# Fitting a minibinder to a Bacillales 8-oxo-dGTP diphosphatase

How do you cover exposed hydrophobic side chains without stranding the polar groups beside them? This site on 8-oxo-dGTP diphosphatase from Bacillales mixes leucines and a tryptophan with glutamates, histidines and an arginine, and any polar group that loses its water needs a new partner.

Target sequence: MTNANEIKVAVKGIILFEGKLLIVQRDHDDEIGGGTWECVGGEVEFGEALEAALVREIKEEVGIDATVLNVLYATTFKAFATRQVVILAYLCRAVDGKIVLSKEHIAYHWSTKEEARLLLAPEIISDFEKNHVFSLKEWH

Starting binder: SEGERYKRIKKRTEELMEKNPDFKKAFYSPPGAADLQLQLYKAIEKDDFEKIAKVAEQLKALL

In silico complex, binder last:
């Protein structure tokens, strides 16, 4: 294997329950985005279906079952000089709102639109604006 | 616009953090701090300096 540039695919959940969006706060010691708020998700493993990856990540990160619905948008960024991440963001419906965090996150919040505009990392807000995520009827 | 409102709030918050590193650490550090962070943003929007000071102390107390 060489040290060539690589592209990774991550899936993120726009997870709604009773009109609120689930957001989680990264561990402060995380070198990338420590202490910031984001949507639940993670990298797709080789051979893994996209929706299955997202169901797995949701269960691992926040301990809930969710139905993965439709993709809302795609975006990309460079995580490191040699790594690009493509994000596919899916609308999801949670079965219940009882969260059990993994050690990767230090907090969660079931968020209104106003709260999310204040708490979420700026790049996520920009993606939400660009892709009309704030217009979702199911999100209050 | 709503986008400009939130950008302005975030910018003013960053300016406050630049002047007070302990506040910046407290703002991002406490687990379960969403409610206090939201209260702070709302106070900054309204220039409610007394409330800003109160919430900042509450955040620091969680460290």
């Amino acid at each position: 294997m060489t040290n060539a540039n690589e592209i990774k695919v991550a899936v993120k959940g726009i997870i709604l329950f009773e009109g609120k969006l689930l957001i989680v706060q990264r561990d402060h010691d995380d070198e990338i985005g420590g202490g910031t708020w984001e949507c639940v998700g993670g990298e797709v493993e080789f051979g893994e279906a996209l929706e299955a990856a997202l169901v797995r990540e949701i269960k691992e990160e926040v301990g809930i079952d969710a139905t993965v619905l439709n993709v809302l948008y795609a975006t990309t960024f460079k995580a490191f000089a040699t790594r690009q991440v493509v994000i596919l963001a899916y609308l999801c419906r949670a079965v219940d709102g009882k969260i059990v965090l993994s050690k990767e996150h230090i907090a969660y919040h079931w968020s209104t639109k106003e709260e999310a505009r204040l708490l979420l990392a700026p790049e996520i807000i920009s993606d939400f604006e660009k892709n009309h995520v704030f217009s979702l009827k199911e999100w209050h | 616009s709503e986008g400009e409102r939130y950008k302005r709030i975030k910018k003013r918050t960053e300016e406050l953090m630049e002047k007070n590193p302990d506040f910046k650490k407290a703002f991002y550090s406490p687990p379960g701090a969403a409610d206090l962070q939201l209260q702070l943003y709302k106070a900054i929007e309204k220039d409610d300096f007394e409330k800003i000071a109160k919430v900042a102390e509450q955040l620091k107390a969680l460290l």

Initially, the binder's first helix rests against target L118, its second meets target Q25, H28 and G35, and its third covers target W37, H109, L118 and L119. All structures and binding changes here are computed, not measured. Each mutant is built from the best design so far, called the reference, and compared with it. Substitutions are always in the binder.

## Mutant 1

S to N at position 29, P to A at position 30 and G to N at position 32 raise predicted affinity. Binder N29 still touches target H28 but lacks serine's backbone hydrogen bond, while A30 makes only glancing contact. Binder N32 adds a backbone-to-backbone hydrogen bond with target I106. The loop may sit better, although no single substitution can be credited. All three carry forward.

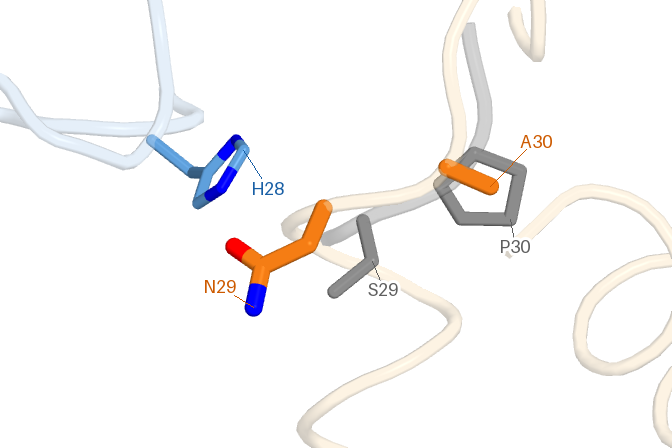
S to N at position 29 and P to A at position 30 near target H28, with old side chains gray, new ones orange and target residues blue. In every panel, a dashed line is a polar contact in that particular model; some don't hold up in repeat predictions, and the text doesn't count them.

## Mutant 2

With K to R at position 10, N to R at position 29 and A to V at position 34, the mutant is expected to be a stronger binder and becomes the reference. Where lysine hydrogen-bonds to the backbone of target R117, L118 and L120, arginine keeps only the last bond but reaches target P122 and I125. Binder R29 stays against target H28, V34 adds target L119, and binder K42 gains a salt bridge to target E114. Any of the additions could contribute.

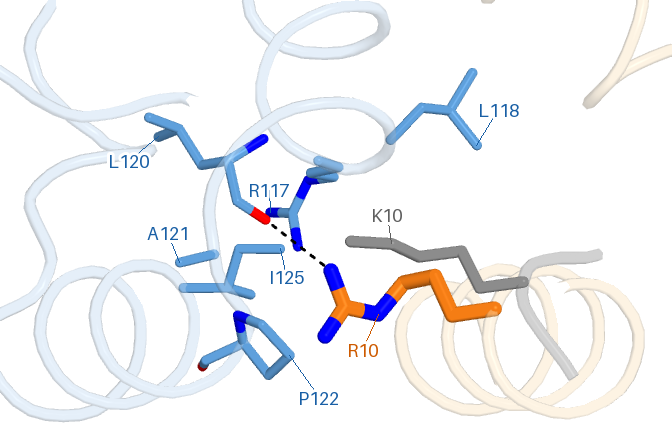
K to R at position 10, beside target R117, L118, L120, P122 and I125.

## Mutant 3

Q to K at position 37, L to P at position 38 and Y to H at position 41 make predicted affinity fall sharply. In the reference, these positions hydrogen-bond to target W37 and cover target L118 and L119. The mutant cannot be placed reliably, so its contacts are unknown. Proline disrupting the third helix is one plausible cause.

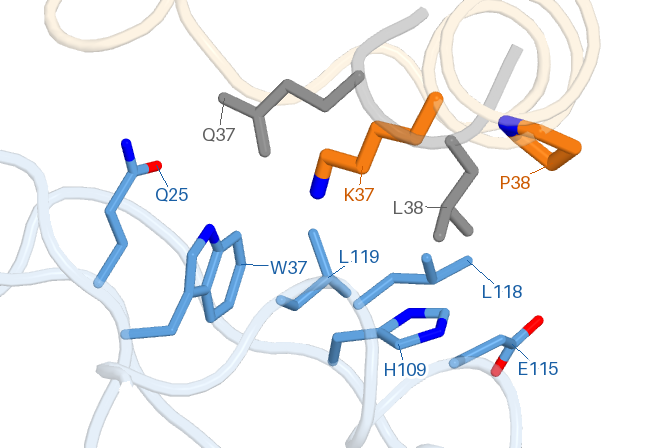
Q to K at position 37 and L to P at position 38, overlaid on the reference pose near target W37, L118 and L119.

## Mutant 4

R to Q at position 10, F to W at position 27 and Y to N at position 28 give a much weaker predicted binder. Binder Q10 loses arginine's hydrogen bond to target L120, N28 loses tyrosine's contact with target G35, and W27 finds no lasting partner. The binder shifts and sheds other contacts, possibly because two separate footholds disappear together.

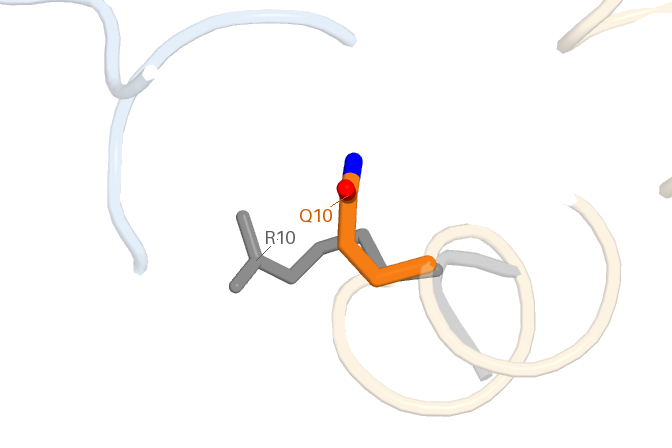
R to Q at position 10, with the reference binder overlaid on the mutant's pose.

## Mutant 5

On its own, R to K at position 10 raises predicted affinity, so lysine returns to the reference. It gives up target P122 and I125, but lies against target L118 and hydrogen-bonds to the backbone of both L118 and L120. Its compact ammonium group may suit these carbonyls at the end of the target helix. The gain comes despite losing binder K42's salt bridge, and suggests that mutant 2 benefits from its other substitutions.

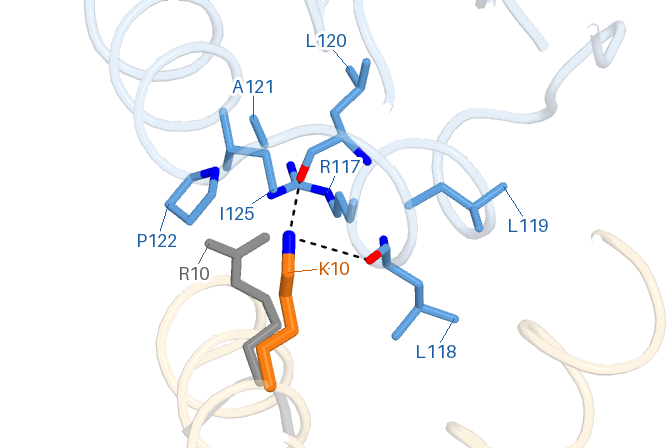
R to K at position 10, among target L118, L120, P122 and I125.

## Mutant 6

F to L at position 23 brings a large rise in predicted affinity and is kept. Neither side chain consistently touches the target from this second-helix position, though binder K10 gains a hydrogen bond to the backbone of target R117. Altered packing within the binder could be responsible, but the contacts do not explain so large an effect.

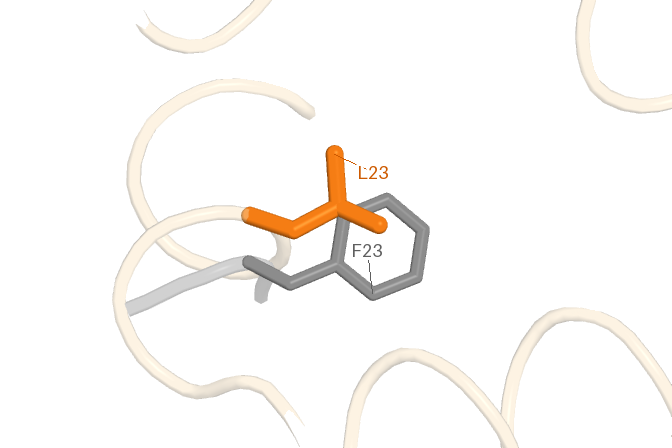
F to L at position 23, with no target residue close enough to show.

## Mutant 7

R to S at position 29 leaves predicted affinity about the same, and the reference retains arginine. Both residues rest against target H28, so that contact apparently needs neither a long side chain nor a positive charge.

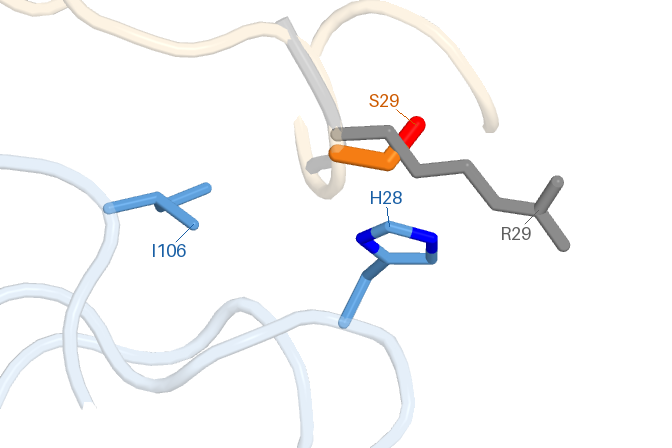
R to S at position 29, near target H28 and I106.

## Mutant 8

After Y to W at position 6 and R to Q at position 29, predicted affinity falls. Binder W6 meets target E114, R117 and L118 just as tyrosine does, and binder Q29 still meets target H28, so the contacts leave the loss unexplained. The tolerance for serine at position 29 casts some suspicion on the bulkier ring, but does not isolate it.

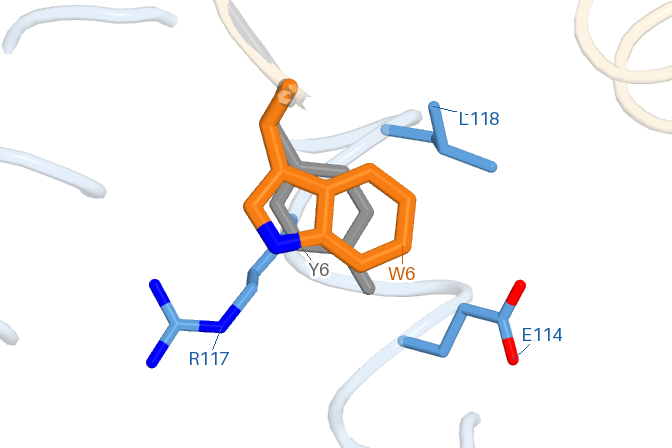
Y to W at position 6, beside target E114, R117 and L118.

## Mutant 9

Combining Y to N at position 6, I to V at position 9 and L to M at position 38 is expected to make a far weaker binder. Binder V9 and M38 keep their predecessors' partners, whereas N6 loses target E114 and R117, retaining only L118. Binder E2 now touches target R117, but K10 loses its bond there. Removing the broad aromatic surface is a likely contributor.

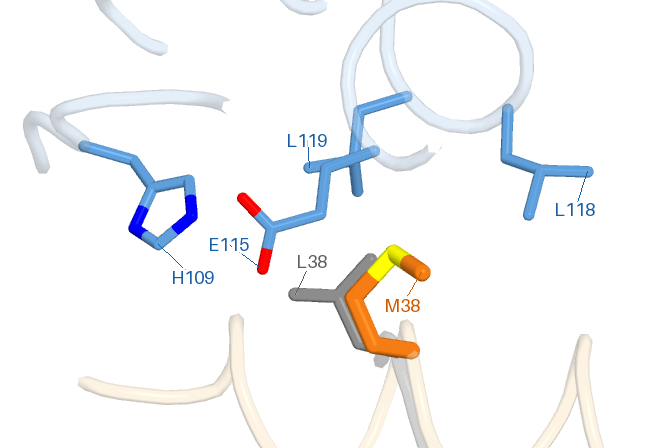
L to M at position 38, facing target H109, E115, L118 and L119.

## Mutant 10

K to R at position 10, Q to E at position 39 and Y to F at position 41 leave predicted affinity essentially level, and none is kept. Binder R10 retains only the bond to target R117 and adds contact with target I125, while position 39 stays off the interface. Binder F41 still covers target L118 without tyrosine's hydrogen bond, and binder L38 slips off that leucine. The hydroxyl seems dispensable, unless another substitution compensates.

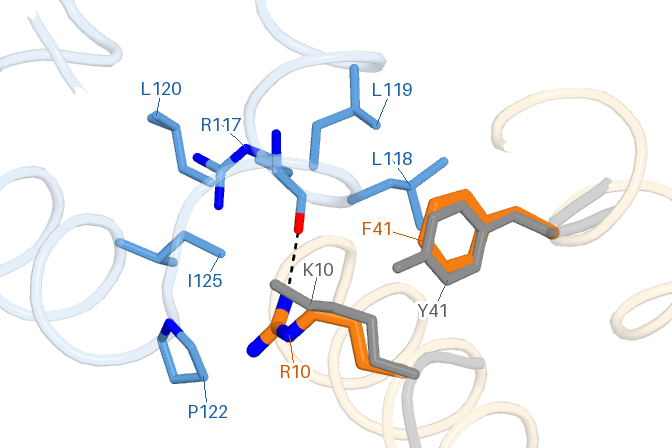
K to R at position 10 and Y to F at position 41, around target R117, L118, L120 and I125.

## Mutant 11

With K to M at position 10 and F to W at position 27, predicted affinity drops steeply. Methionine preserves contact with target L118 but cannot donate lysine's hydrogen bonds to the target backbone. Meanwhile, a backbone bond to target Q25 passes from binder Y28 to W27. Unpartnered carbonyls are a reasonable explanation, but W27 also appears in mutant 4 and may carry its own cost.

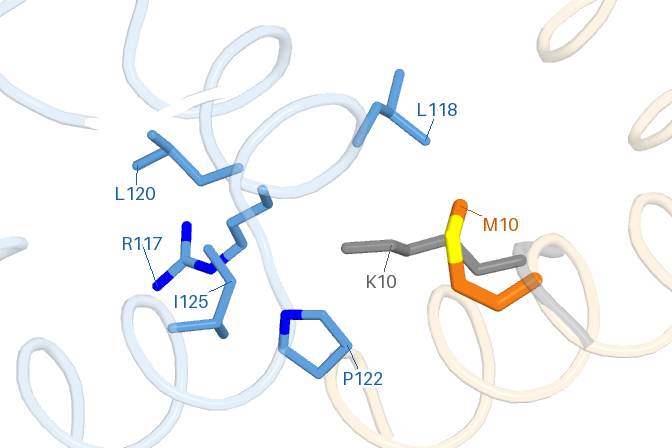
K to M at position 10, next to target R117, L118 and L120.

## Mutant 12

L to K at position 38 alone yields a much weaker predicted binder. Lysine forms a salt bridge with target E115 and still touches L119, but loses target L118. Binder K10 also loses its bond to target R117 while reaching I125. The new ion pair probably cannot repay the cost of stripping water from a charge and removing leucine from a hydrophobic patch.

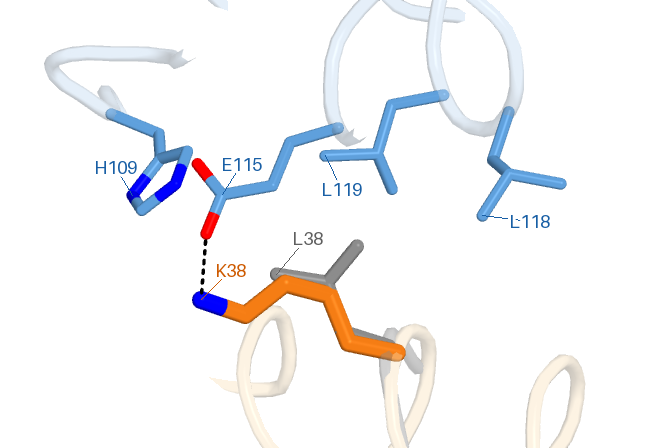
L to K at position 38, among target H109, E115, L118 and L119.

## Mutant 13

N to Y at position 32 with L to V at position 38 lowers predicted affinity. Where asparagine only grazes target I106 in this reference, tyrosine settles against target A107 and Y108. The shorter valine loses target E115 and L118, keeping only L119, and binder K10 loses its bond to target R117. Added loop contact may fail to offset thinner coverage of the leucine patch.

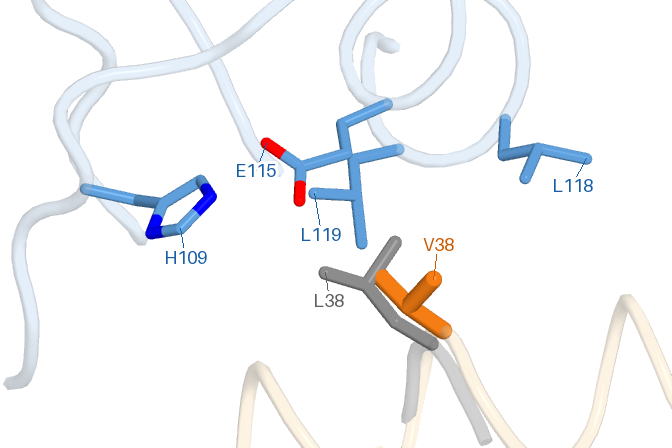
L to V at position 38, opposite target H109, E115, L118 and L119.

## Mutant 14

R to Q at position 29, V to S at position 34 and L to K at position 38 send predicted affinity far down. No dependable arrangement emerges to compare with the reference's contacts at target H28, W37 and the leucines. Lysine at position 38 is already costly alone, and serine may remove further hydrophobic cover.

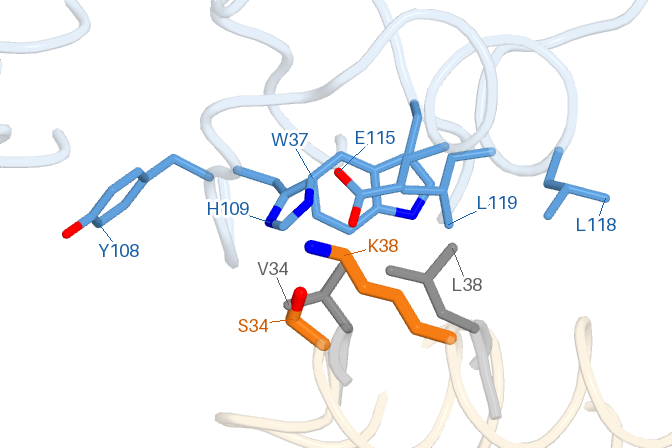
L to K at position 38 and V to S at position 34, overlaid on the reference pose near target W37, H109 and L119.

## Mutant 15

V to A at position 34 and I to V at position 44 produce a stronger predicted binder, which becomes the reference. Alanine gives up target L119 but keeps W37 and H109, and neither residue at position 44 has a steady target partner. Binder Q37 now lies against target W37 and adds a hydrogen bond to target Q25, while binder N32 regains its backbone bond to target I106. Either smaller side chain might allow closer seating.

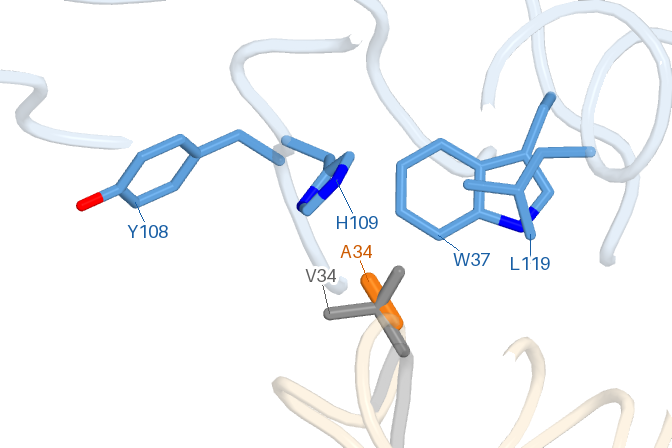
V to A at position 34, beside target W37, Y108, H109 and L119.

## Mutant 16

Following A to W at position 30 and Q to M at position 37, predicted affinity falls a long way. Methionine touches target L119 but forfeits glutamine's hydrogen bonds to target Q25 and W37. Tryptophan, like alanine, only brushes the target. Binder R29 gains a backbone bond to target H28, but Y28 leaves target G35 and N32 loses its bond to target I106. Lost polar pairing and added loop bulk could both matter.

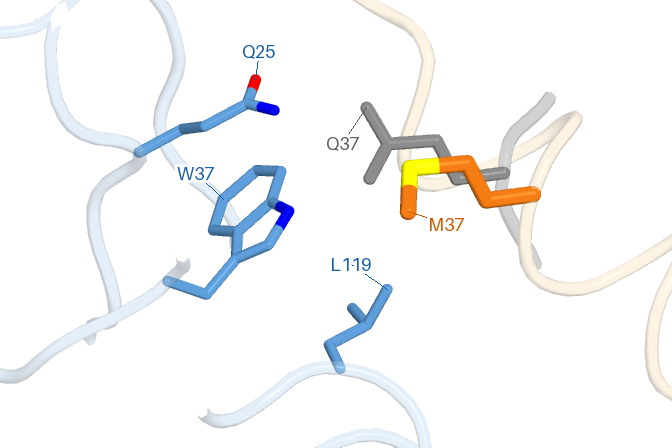
Q to M at position 37, near target Q25, W37 and L119.

## Mutant 17

The mutant carrying R to D at position 29, D to V at position 35 and Q to R at position 37 is expected to bind far more weakly. Its placement is too uncertain to assign contacts. In the reference, R29 touches target H28, D35 skims target H109 and Q37 bonds to target Q25 and W37. Arginine may fit glutamine's niche poorly, though the other substitutions cannot be excluded.

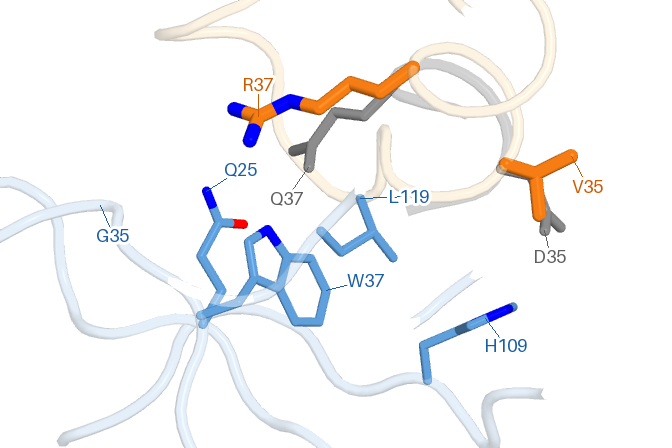
Q to R at position 37 and D to V at position 35, overlaid on the reference pose near target Q25, W37 and H109.

## What the predictions favor

The best design is mutant 15, with far higher predicted affinity than the start and a confidently modelled interface. It differs from the starting binder by carrying L23, R29, A30, N32 and V44.

Final binder: SEGERYKRIKKRTEELMEKNPDLKKAFYRAPNAADLQLQLYKAVEKDDFEKIAKVAEQLKALL

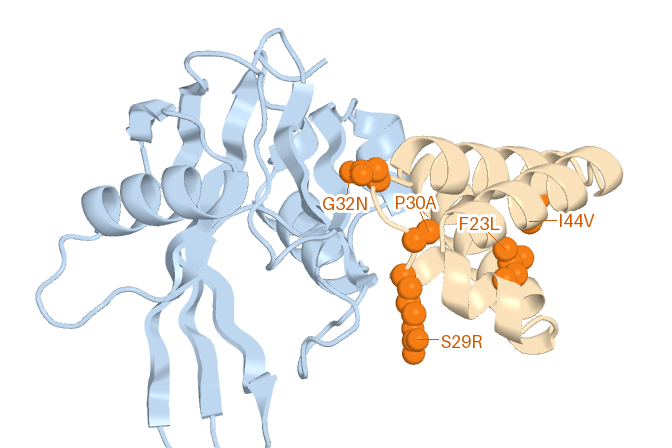
The final complex, with the target pale blue, the binder pale orange and side chains that differ from the start as orange spheres.

The predictions favor surrounding target L118 with hydrophobic surface from binder Y6, I9, L38 and an aromatic ring at position 41. Leucine at position 38, which also covers target L119, has the most direct support. Beside that patch, they favor well-placed hydrogen bonds: lysine at position 10 for the target's backbone carbonyls, glutamine at position 37 for target Q25 and W37, and a loop backbone at position 32 that pairs with target I106.

Favored designs also keep a small nonpolar residue at binder position 34 and tyrosine at position 28, against target G35. Position 29 accepts serine or arginine, while leucine is strongly preferred to phenylalanine at position 23 despite lying off the interface.

The clearest thing to avoid is lysine at position 38, even with its salt bridge. Combined substitutions argue more tentatively against proline in the third helix, shrinking binder Y6 or L38, tryptophan at positions 6, 27 or 30, and replacing the hydrogen-bonding side chains at positions 10 and 37 with hydrophobic ones.